Nanobody designs against the hydrogenase maturation nickel metallochaperone HypA

The target was HypA from Pseudomonadota.

Target sequence: MHEAHLMKDFIHKIEQIAVQEKAKKVTSVRVWLGALTNMSSAHFMEHFMQSSVGTIAEGALVETVISTDFLDKNAQNIIIDSLEVDL

Starting nanobody sequence: DVQLVESGGGLVNPGGSLRLSCAASGRGSRFLIMGWFRQAPGKEREFVVAINVLGNTEDAVSLEGRFTISRDNAKNTVYLQINSLRPEDTAVYYCASARKYRRHPRLTEEQVDYWGQGTLVTVSS

The predicted pose of the binder on its target:
């Protein structure tokens, strides 16, 4: 699975949570980057900024947590660690 | 206004079970995390268990898995099933909620946005 798929799924999951809570905007997100994704913080942030344009997540403050656990079941994924919204 | 209303407390025998409910109502009463705290007489309020909107749960390790939380999003209600009750489980149980989503939904008191009034659980000795 390439980075584009991971980013698309990540933003889709953010949108699912935000719609369920009837949020107007996502204000911040912390992302957990699996050890086997080989993503740097800067690489993730650039891709997220581009991919979030036109979505409820556009302009959100981004924080990354990079895992070093190659045996984690999510090592090949990126996961929402936390999310804040405006209602 | 937002309200969290607990129910289901009461007197139970040791070894018994009890199911608590917490219904959220009012404008803006949808929360990304809901959970339970408890306060025994003379002690500080402590975290019991929480569940986030995606169904992930986290409980206090000291409770040995006897406390199970579930969530009914359609009814905007969470439930706490307490099994194998012991006298030390006697406490006021408080429903708690937070607007911030976290994958690991454990809450501190500072992270709680709304509290219920509490429901008393008494385990006879």
């Amino acid at each position: 699975m390439h980075e584009a798929h991971l980013m698309k799924d990540f933003i889709h999951k953010i949108e699912q949570i935000a719609v369920q809570e009837k949020a107007k905007k996502v204000t911040s997100v912390r992302v957990w980057l699996g050890a086997l994704t080989n993503m740097s913080s800067a690489h993730f942030m650039e891709h997220f900024m581009q991919s979030s344009v036109g979505t409820i997540a556009e302009g959100a403050l981004v924080e990354t947590v990079i895992s070093t656990d190659f045996l984690d079941k999510n090592a090949q994924n990126i996961i929402i660690d936390s999310l804040e919204v405006d209602l | 206004d937002v309200q969290l209303v607990e129910s289901g407390g009461g007197l139970v025998n040791p070894g018994g079970s009890l199911r608590l409910s917490c219904a959220a109502s009012g404008r803006g009463s949808r929360f990304l995390i809901m959970g339970w705290f408890r306060q025994a007489p003379g002690k500080e309020r402590e975290f019991v268990v929480a569940i986030n909107v995606l169904g992930n749960t986290e409980d206090a390790v000291s409770l040995e898995g006897r406390f199970t939380i579930s969530r009914d999003n359609a009814k905007n209600t969470v439930y706490l099933q307490i099994n194998s009750l012991r006298p030390e489980d006697t406490a006021v149980y408080y429903c708690a909620s937070a607007r911030k989503y976290r994958r690991h939904p454990r809450l501190t008191e500072e992270q709680v946005d709304y509290w219920g009034q509490g429901t008393l659980v008494t385990v006879s000795s």

Every structure and binding outcome described here came from computation, and none was measured in an experiment.

1. The first mutation, L32S, replaced a CDR1 leucine that lay against Ile17 and Glu21 on a target helix. Predicted binding was improved, and the mutation was carried forward. Ser32 formed a hydrogen bond to Glu21, and binder Arg30 also came into contact with that glutamate. A smaller side chain probably fitted more comfortably beside the charged residue than a bulky, nonpolar one.

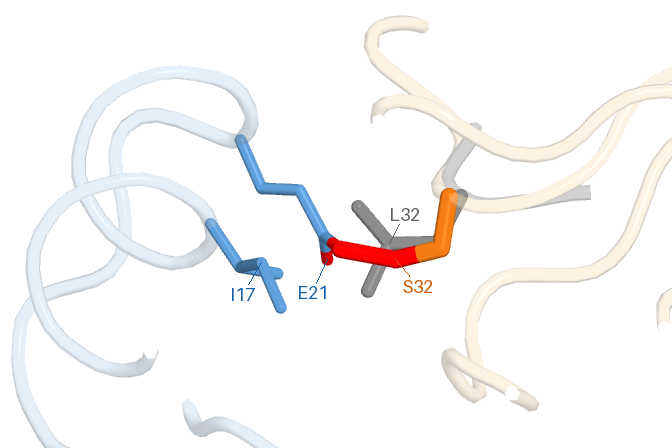
L32S beside target Ile17 and Glu21, with the old side chain in gray, the new one in orange and target residues in blue. Only one of the repeated predictions is pictured each time, with dashes for its possible hydrogen bonds; the description keeps to bonds found in a majority of the models.

2. Y101V changed a CDR3 tyrosine that touched target Ile17, Ile80, Ser82 and Leu83 and shared a backbone hydrogen bond with Leu83. Computed binding went down sharply, so Tyr101 was kept. The mutant could not be placed reliably on the target. Valine was probably too short to span the helix and strand as the aromatic ring had.

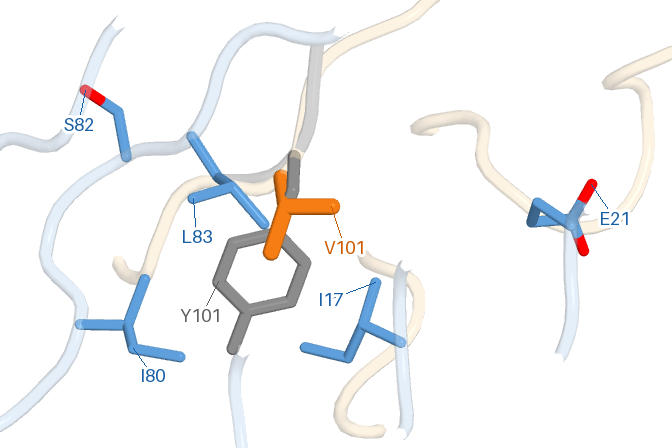
Y101V with target Ile17, Glu21, Ile80, Ser82 and Leu83.

3. In CDR2, L54A shortened a leucine that rested on target Lys13 and Ile17. Predicted binding was greatly reduced, and the mutation was dropped. Ala54 made no lasting contact and the pose shifted: binder Arg27 and Gly28 reached target Leu87 and Glu21, respectively, while Ser32 lost its hydrogen bond and binder Val53 left target Gln20. The leucine's nonpolar bulk seemed to hold the nanobody in position on the helix.

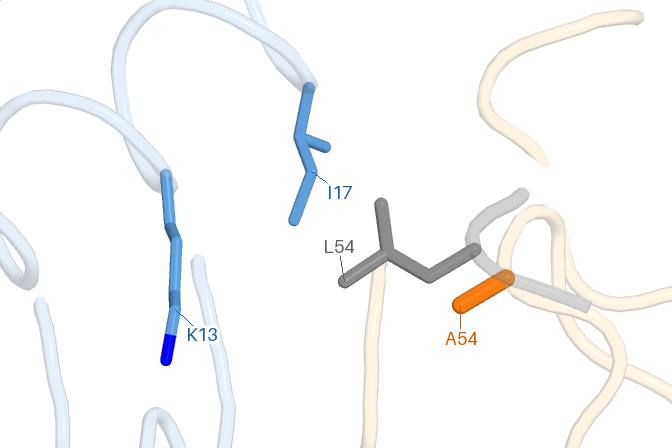
L54A with target Lys13 and Ile17.

4. R30N replaced a CDR1 arginine that touched target Glu21 and lay near target Lys22. Computed binding went up, making L32S plus R30N the best design so far. Asn30 contacted both Glu21 and Lys22. The neutral amide likely relieved repulsion between two positive side chains and let the loop settle against the end of the helix.

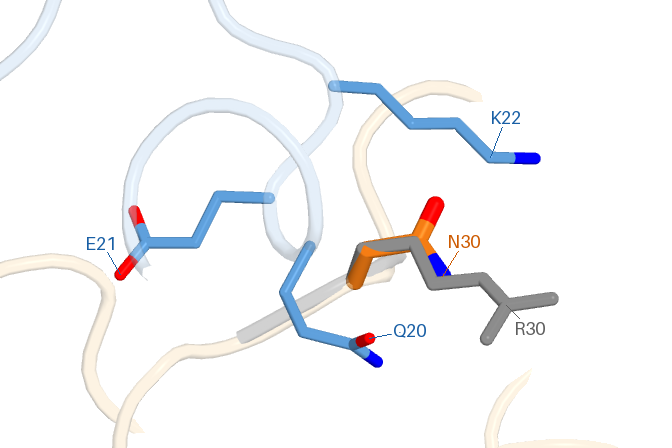
R30N with target Gln20, Glu21 and Lys22.

5. This design combined G28S and L54N. Gly28 in CDR1 had only grazed target Leu87, while Leu54 lay on target Lys13 and Ile17. Predicted binding fell far below that of the best design so far, and neither mutation was kept. No dependable pose emerged. A polar amide would plausibly suit Ile17 poorly, although the effects of the two mutations could not be separated.

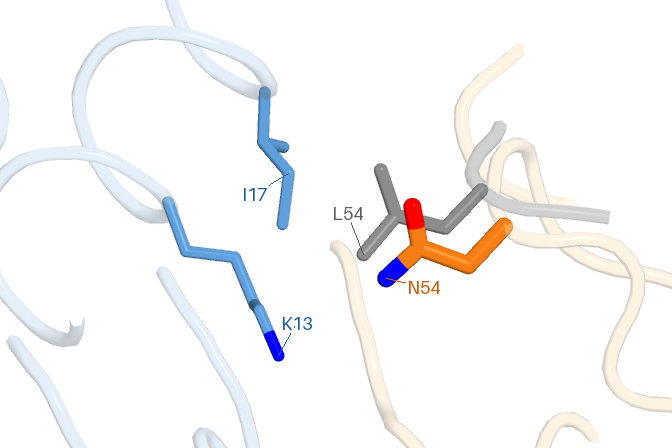
L54N with target Lys13 and Ile17.

6. Q111E put a negative charge at a CDR3 position that had no persistent contact with the target. Computed binding went down steeply, and Gln111 stayed. Glu111 made no lasting contact either, yet binder Asn30 lost its contacts with target Glu21 and Lys22, and binder Lys100 no longer lay against target Glu84. The effect appeared indirect, and the contacts did not reveal its cause.

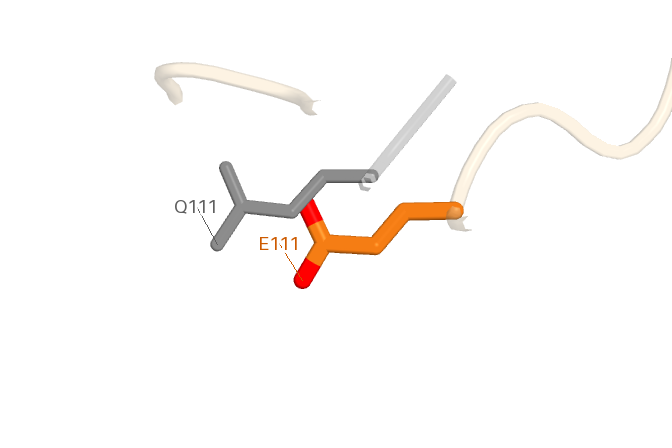
Q111E, with no target residue near enough to be drawn.

7. G28A and R102Y were made together. Gly28 had brushed target Leu87, and Arg102 in CDR3 had only skimmed target Asp81 and Ser82. Predicted binding was reduced, and the pair was set aside. Tyr102 rested against Ser82 and Ala28 remained at the edge of Leu87, but binder Ser32 lost its packing against target Glu21. That loss may have outweighed the new contact, though neither mutation could be blamed individually.

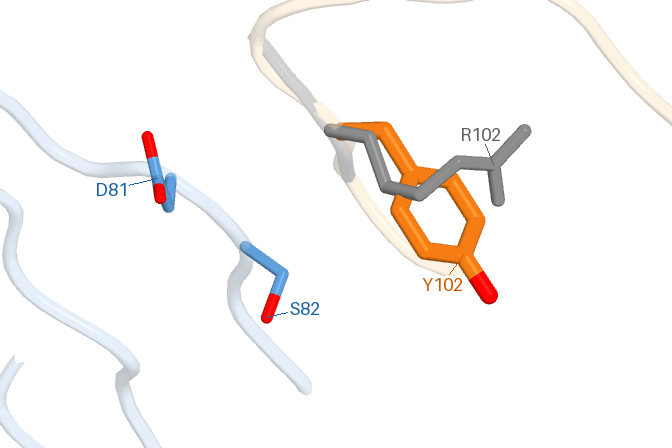
R102Y with target Asp81 and Ser82.

8. K100R exchanged one positive residue for another in CDR3, where Lys100 lay against target Glu84 and formed a salt bridge with it. A large drop in computed binding followed, and the lysine was retained. Arg100 still touched Glu84, but without the salt bridge. The broader guanidinium group probably fitted this site less well than the compact amine of lysine, despite the equal charge.

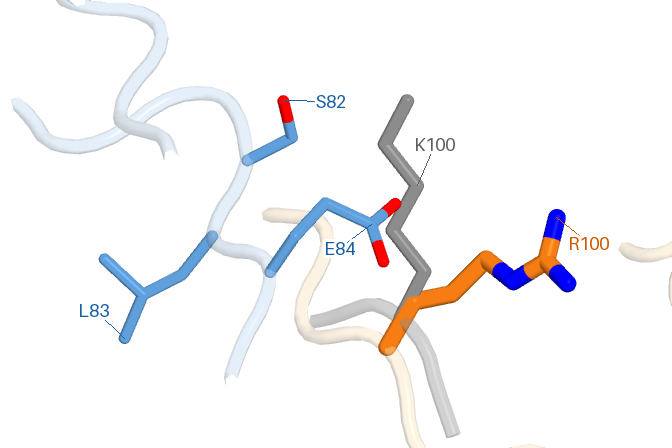
K100R with target Ser82, Leu83 and Glu84.

9. G28N alone added an amide side chain where glycine had made glancing contact with target Leu87. Predicted binding was essentially unchanged, so the best design so far kept Gly28. Asn28 made fuller contact with Leu87. That leucine ends the target chain, and covering such a peripheral residue may have been worth little.

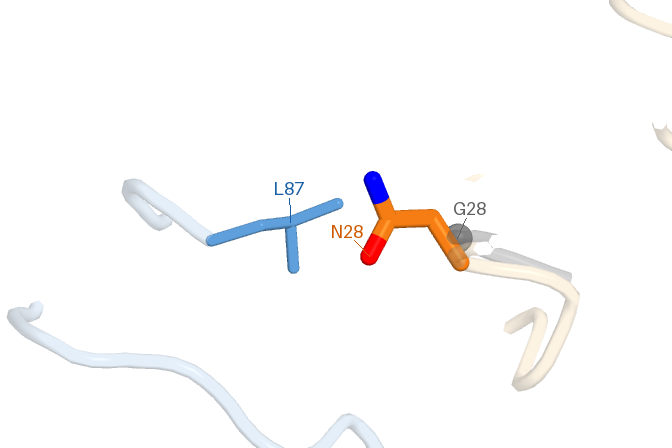
G28N with target Leu87.

10. R103N replaced a CDR3 arginine that contacted target Ile79 and Asp81, forming both a salt bridge and a backbone hydrogen bond with the aspartate. Computed binding stayed about level, and the mutation was not adopted. Asn103 lost the salt bridge but preserved both contacts and the hydrogen bond. This suggested that backbone pairing with the target strand mattered more here than charge.

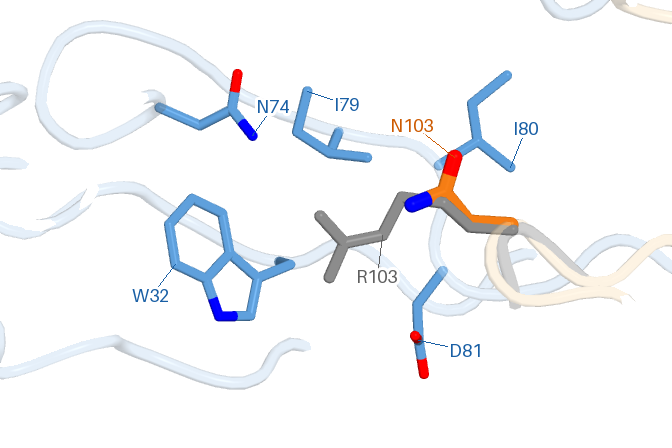
R103N with target Trp32, Asn74, Ile79, Ile80 and Asp81.

11. L54Y was paired with R99L. Leu54 had sat against target Lys13 and Ile17, and Arg99 in CDR3 had lightly touched target Glu21 and Leu87. Predicted binding was strongly reduced, and both mutations were discarded. The modelled complex was too uncertain for contacts to be assigned. Tyrosine may have been too large for the leucine's place on the helix, but the loss of Arg99 could also have contributed.

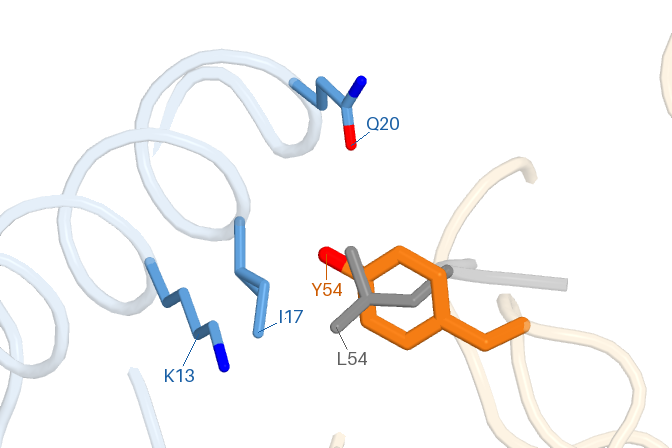
L54Y with target Lys13, Ile17 and Gln20.

12. Y101M put a flexible, nonpolar chain in place of the ring that reached target Ile17, Ile80, Ser82 and Leu83. Computed binding went down by a wide margin, leaving Tyr101 in place. Met101 kept the backbone hydrogen bond to Leu83 but otherwise lay only against Ile80. Binder Asn30 and Ser32 lost contact with target Lys22 and Glu21, respectively, while binder Arg99 gained target Leu87. Together with Y101V, this implied that the site needed the ring's breadth as well as nonpolar character.

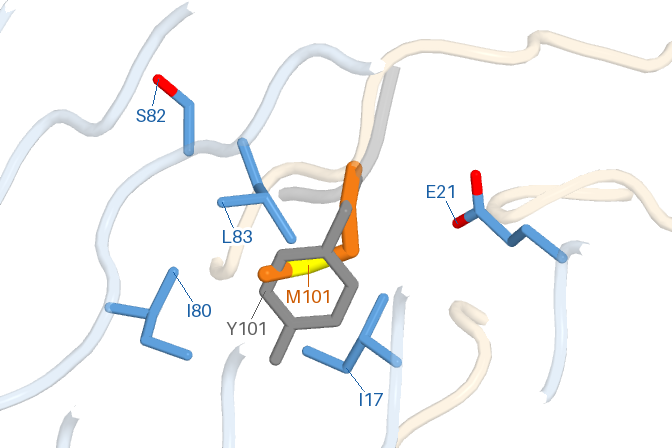
Y101M with target Ile17, Glu21, Ile80, Ser82 and Leu83.

13. S32L restored the starting leucine, alongside R99K. Ser32 had contacted target Glu21, and Arg99 had grazed target Glu21 and Leu87. Predicted binding was much reduced, and neither mutation went forward. Leu32 again touched target Ile17 and Glu21, and Lys99 just reached target Val85. Binder Asn30 parted from target Lys22, and binder Val53 from Ile17. Crowding by the leucine would agree with the first design, although R99K was not tested alone.

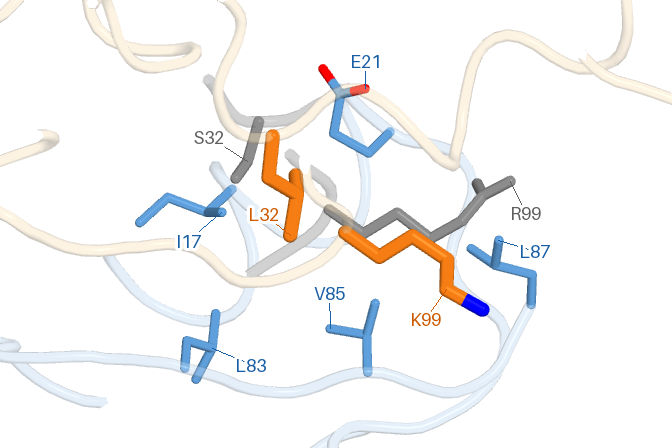
S32L and R99K with target Ile17, Glu21, Leu83, Val85 and Leu87.

14. L54D and R99K changed the leucine lying on target Lys13 and Ile17 and the arginine at the fringe of target Glu21 and Leu87. Computed binding went down heavily, and the design was dropped. Asp54 formed a salt bridge with Lys13 and Lys99 settled on Leu87, but binder Ser32 lost Glu21, and neither Asp54 nor binder Val53 covered Ile17. The new charge pair probably could not replace the nonpolar contact, though R99K again clouded the attribution.

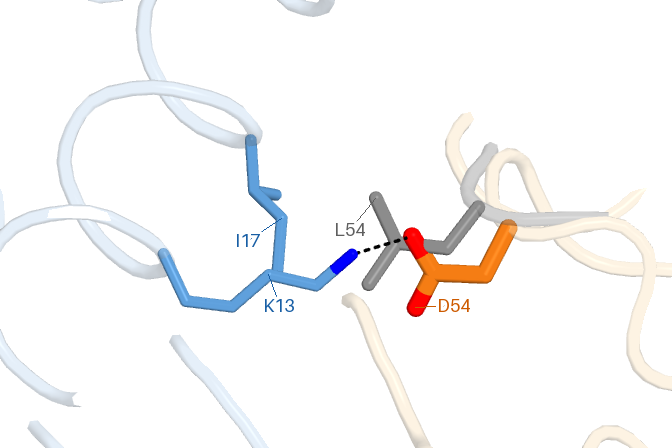
L54D with target Lys13 and Ile17.

15. Two CDR1 mutations, G28R and S32T, altered the glycine near target Leu87 and the serine against target Glu21. Predicted binding was reduced, so the best design so far stood. Arg28 lay against Leu87, and Thr32 touched Glu21 and hydrogen-bonded to it through its own backbone. However, binder Asn30 lost both Glu21 and target Lys22. Added bulk on either side may have displaced the asparagine.

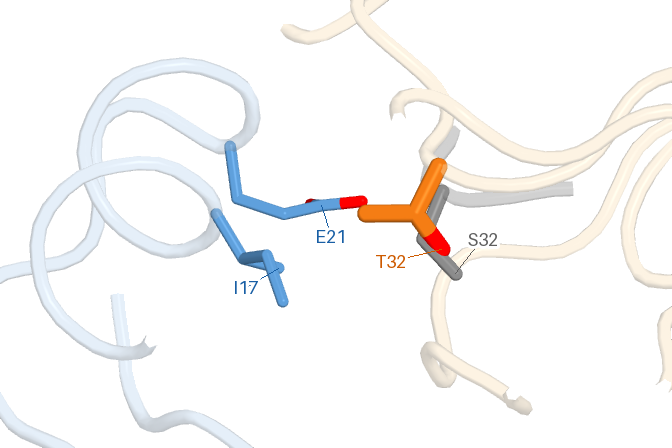
S32T with target Ile17 and Glu21.

16. S32A was combined with R102Y. Ser32 had rested on target Glu21, and Arg102 had made only marginal contact with target Asp81 and Ser82. Computed binding went up, and both mutations joined R30N in the best design so far. Ala32 kept the Glu21 contact, Tyr102 lay against Ser82, and binder Arg99 settled onto target Leu87. A hydroxyl at position 32 was apparently dispensable. The tyrosine may have covered the strand better, but it had also been present in design 7, and neither mutation could take sole credit.

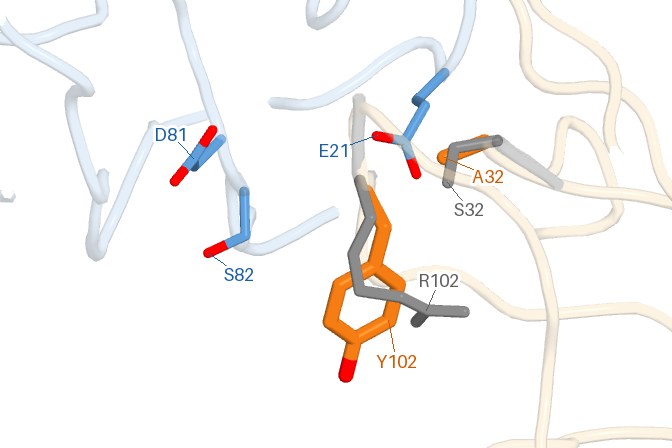
R102Y and S32A with target Glu21, Asp81 and Ser82.

17. K100R was made on this new background, where Lys100 still touched target Glu84 and formed a salt bridge with it. Predicted binding was reduced, and the lysine stayed. This time Arg100 kept both the contact and the salt bridge and added a hydrogen bond to target Ser82, while binder Arg99 lost target Leu87. A broken salt bridge therefore could not explain both K100R results, and arginine's shape may simply have suited this part of CDR3 less well.

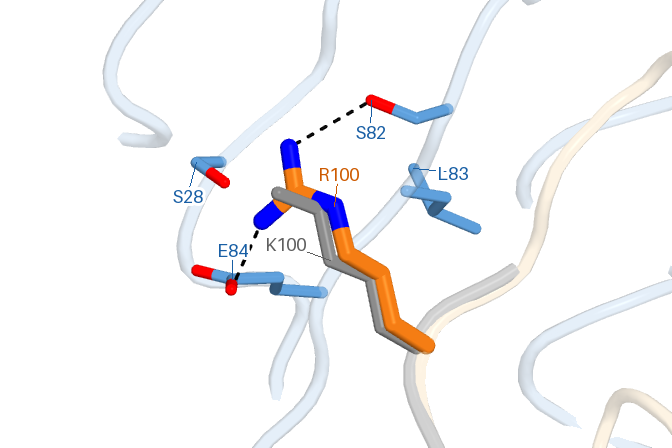
K100R with target Ser28, Ser82, Leu83 and Glu84.

The best design overall was design 16, which differed from the start by R30N, L32A and R102Y. Its predicted binding was greatly improved over the starting nanobody, and its interface was modelled with confidence.

Final nanobody sequence: DVQLVESGGGLVNPGGSLRLSCAASGRGSNFAIMGWFRQAPGKEREFVVAINVLGNTEDAVSLEGRFTISRDNAKNTVYLQINSLRPEDTAVYYCASARKYYRHPRLTEEQVDYWGQGTLVTVSS

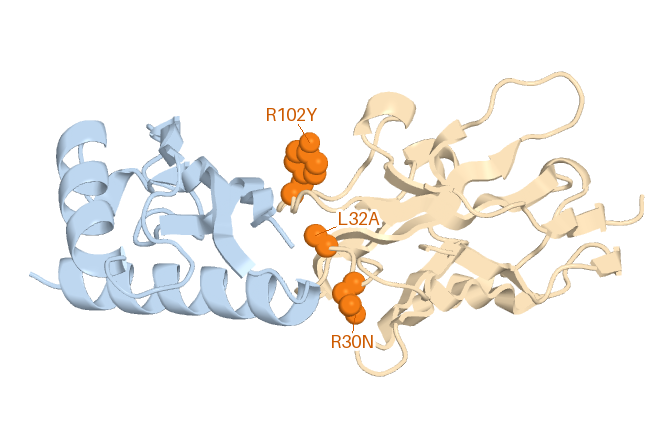
The whole final complex, with the target in pale blue, the binder in pale orange and the side chains changed from the start as orange spheres.

The predictions favored a binder that covered both the target helix from Lys13 to Glu21 and the strand from Ile79 to Glu84. Binder Tyr101 linked the two, and neither valine nor methionine could replace its ring. On the helix, binder Val53 and Leu54 supplied nonpolar contact around target Ile17. Every design with a smaller, polar, acidic or aromatic residue at position 54 had much lower computed binding, although only alanine was tested alone. In CDR1, the predictions favored a neutral Asn30 beside target Lys22 and a small residue, alanine or serine, at position 32 beside target Glu21.

Along the strand, they favored lysine at binder position 100 opposite target Glu84, accommodated Tyr102 against target Ser82, and accepted arginine or asparagine at position 103 with the backbone pairing to target Asp81 intact. Enlarging binder Gly28 brought no predicted gain. The changes to avoid, on these predictions, were replacing Leu54 or Tyr101, placing arginine at position 30 or 100, adding bulk at position 32, and introducing glutamate at position 111, even though that position made no lasting contact with the target.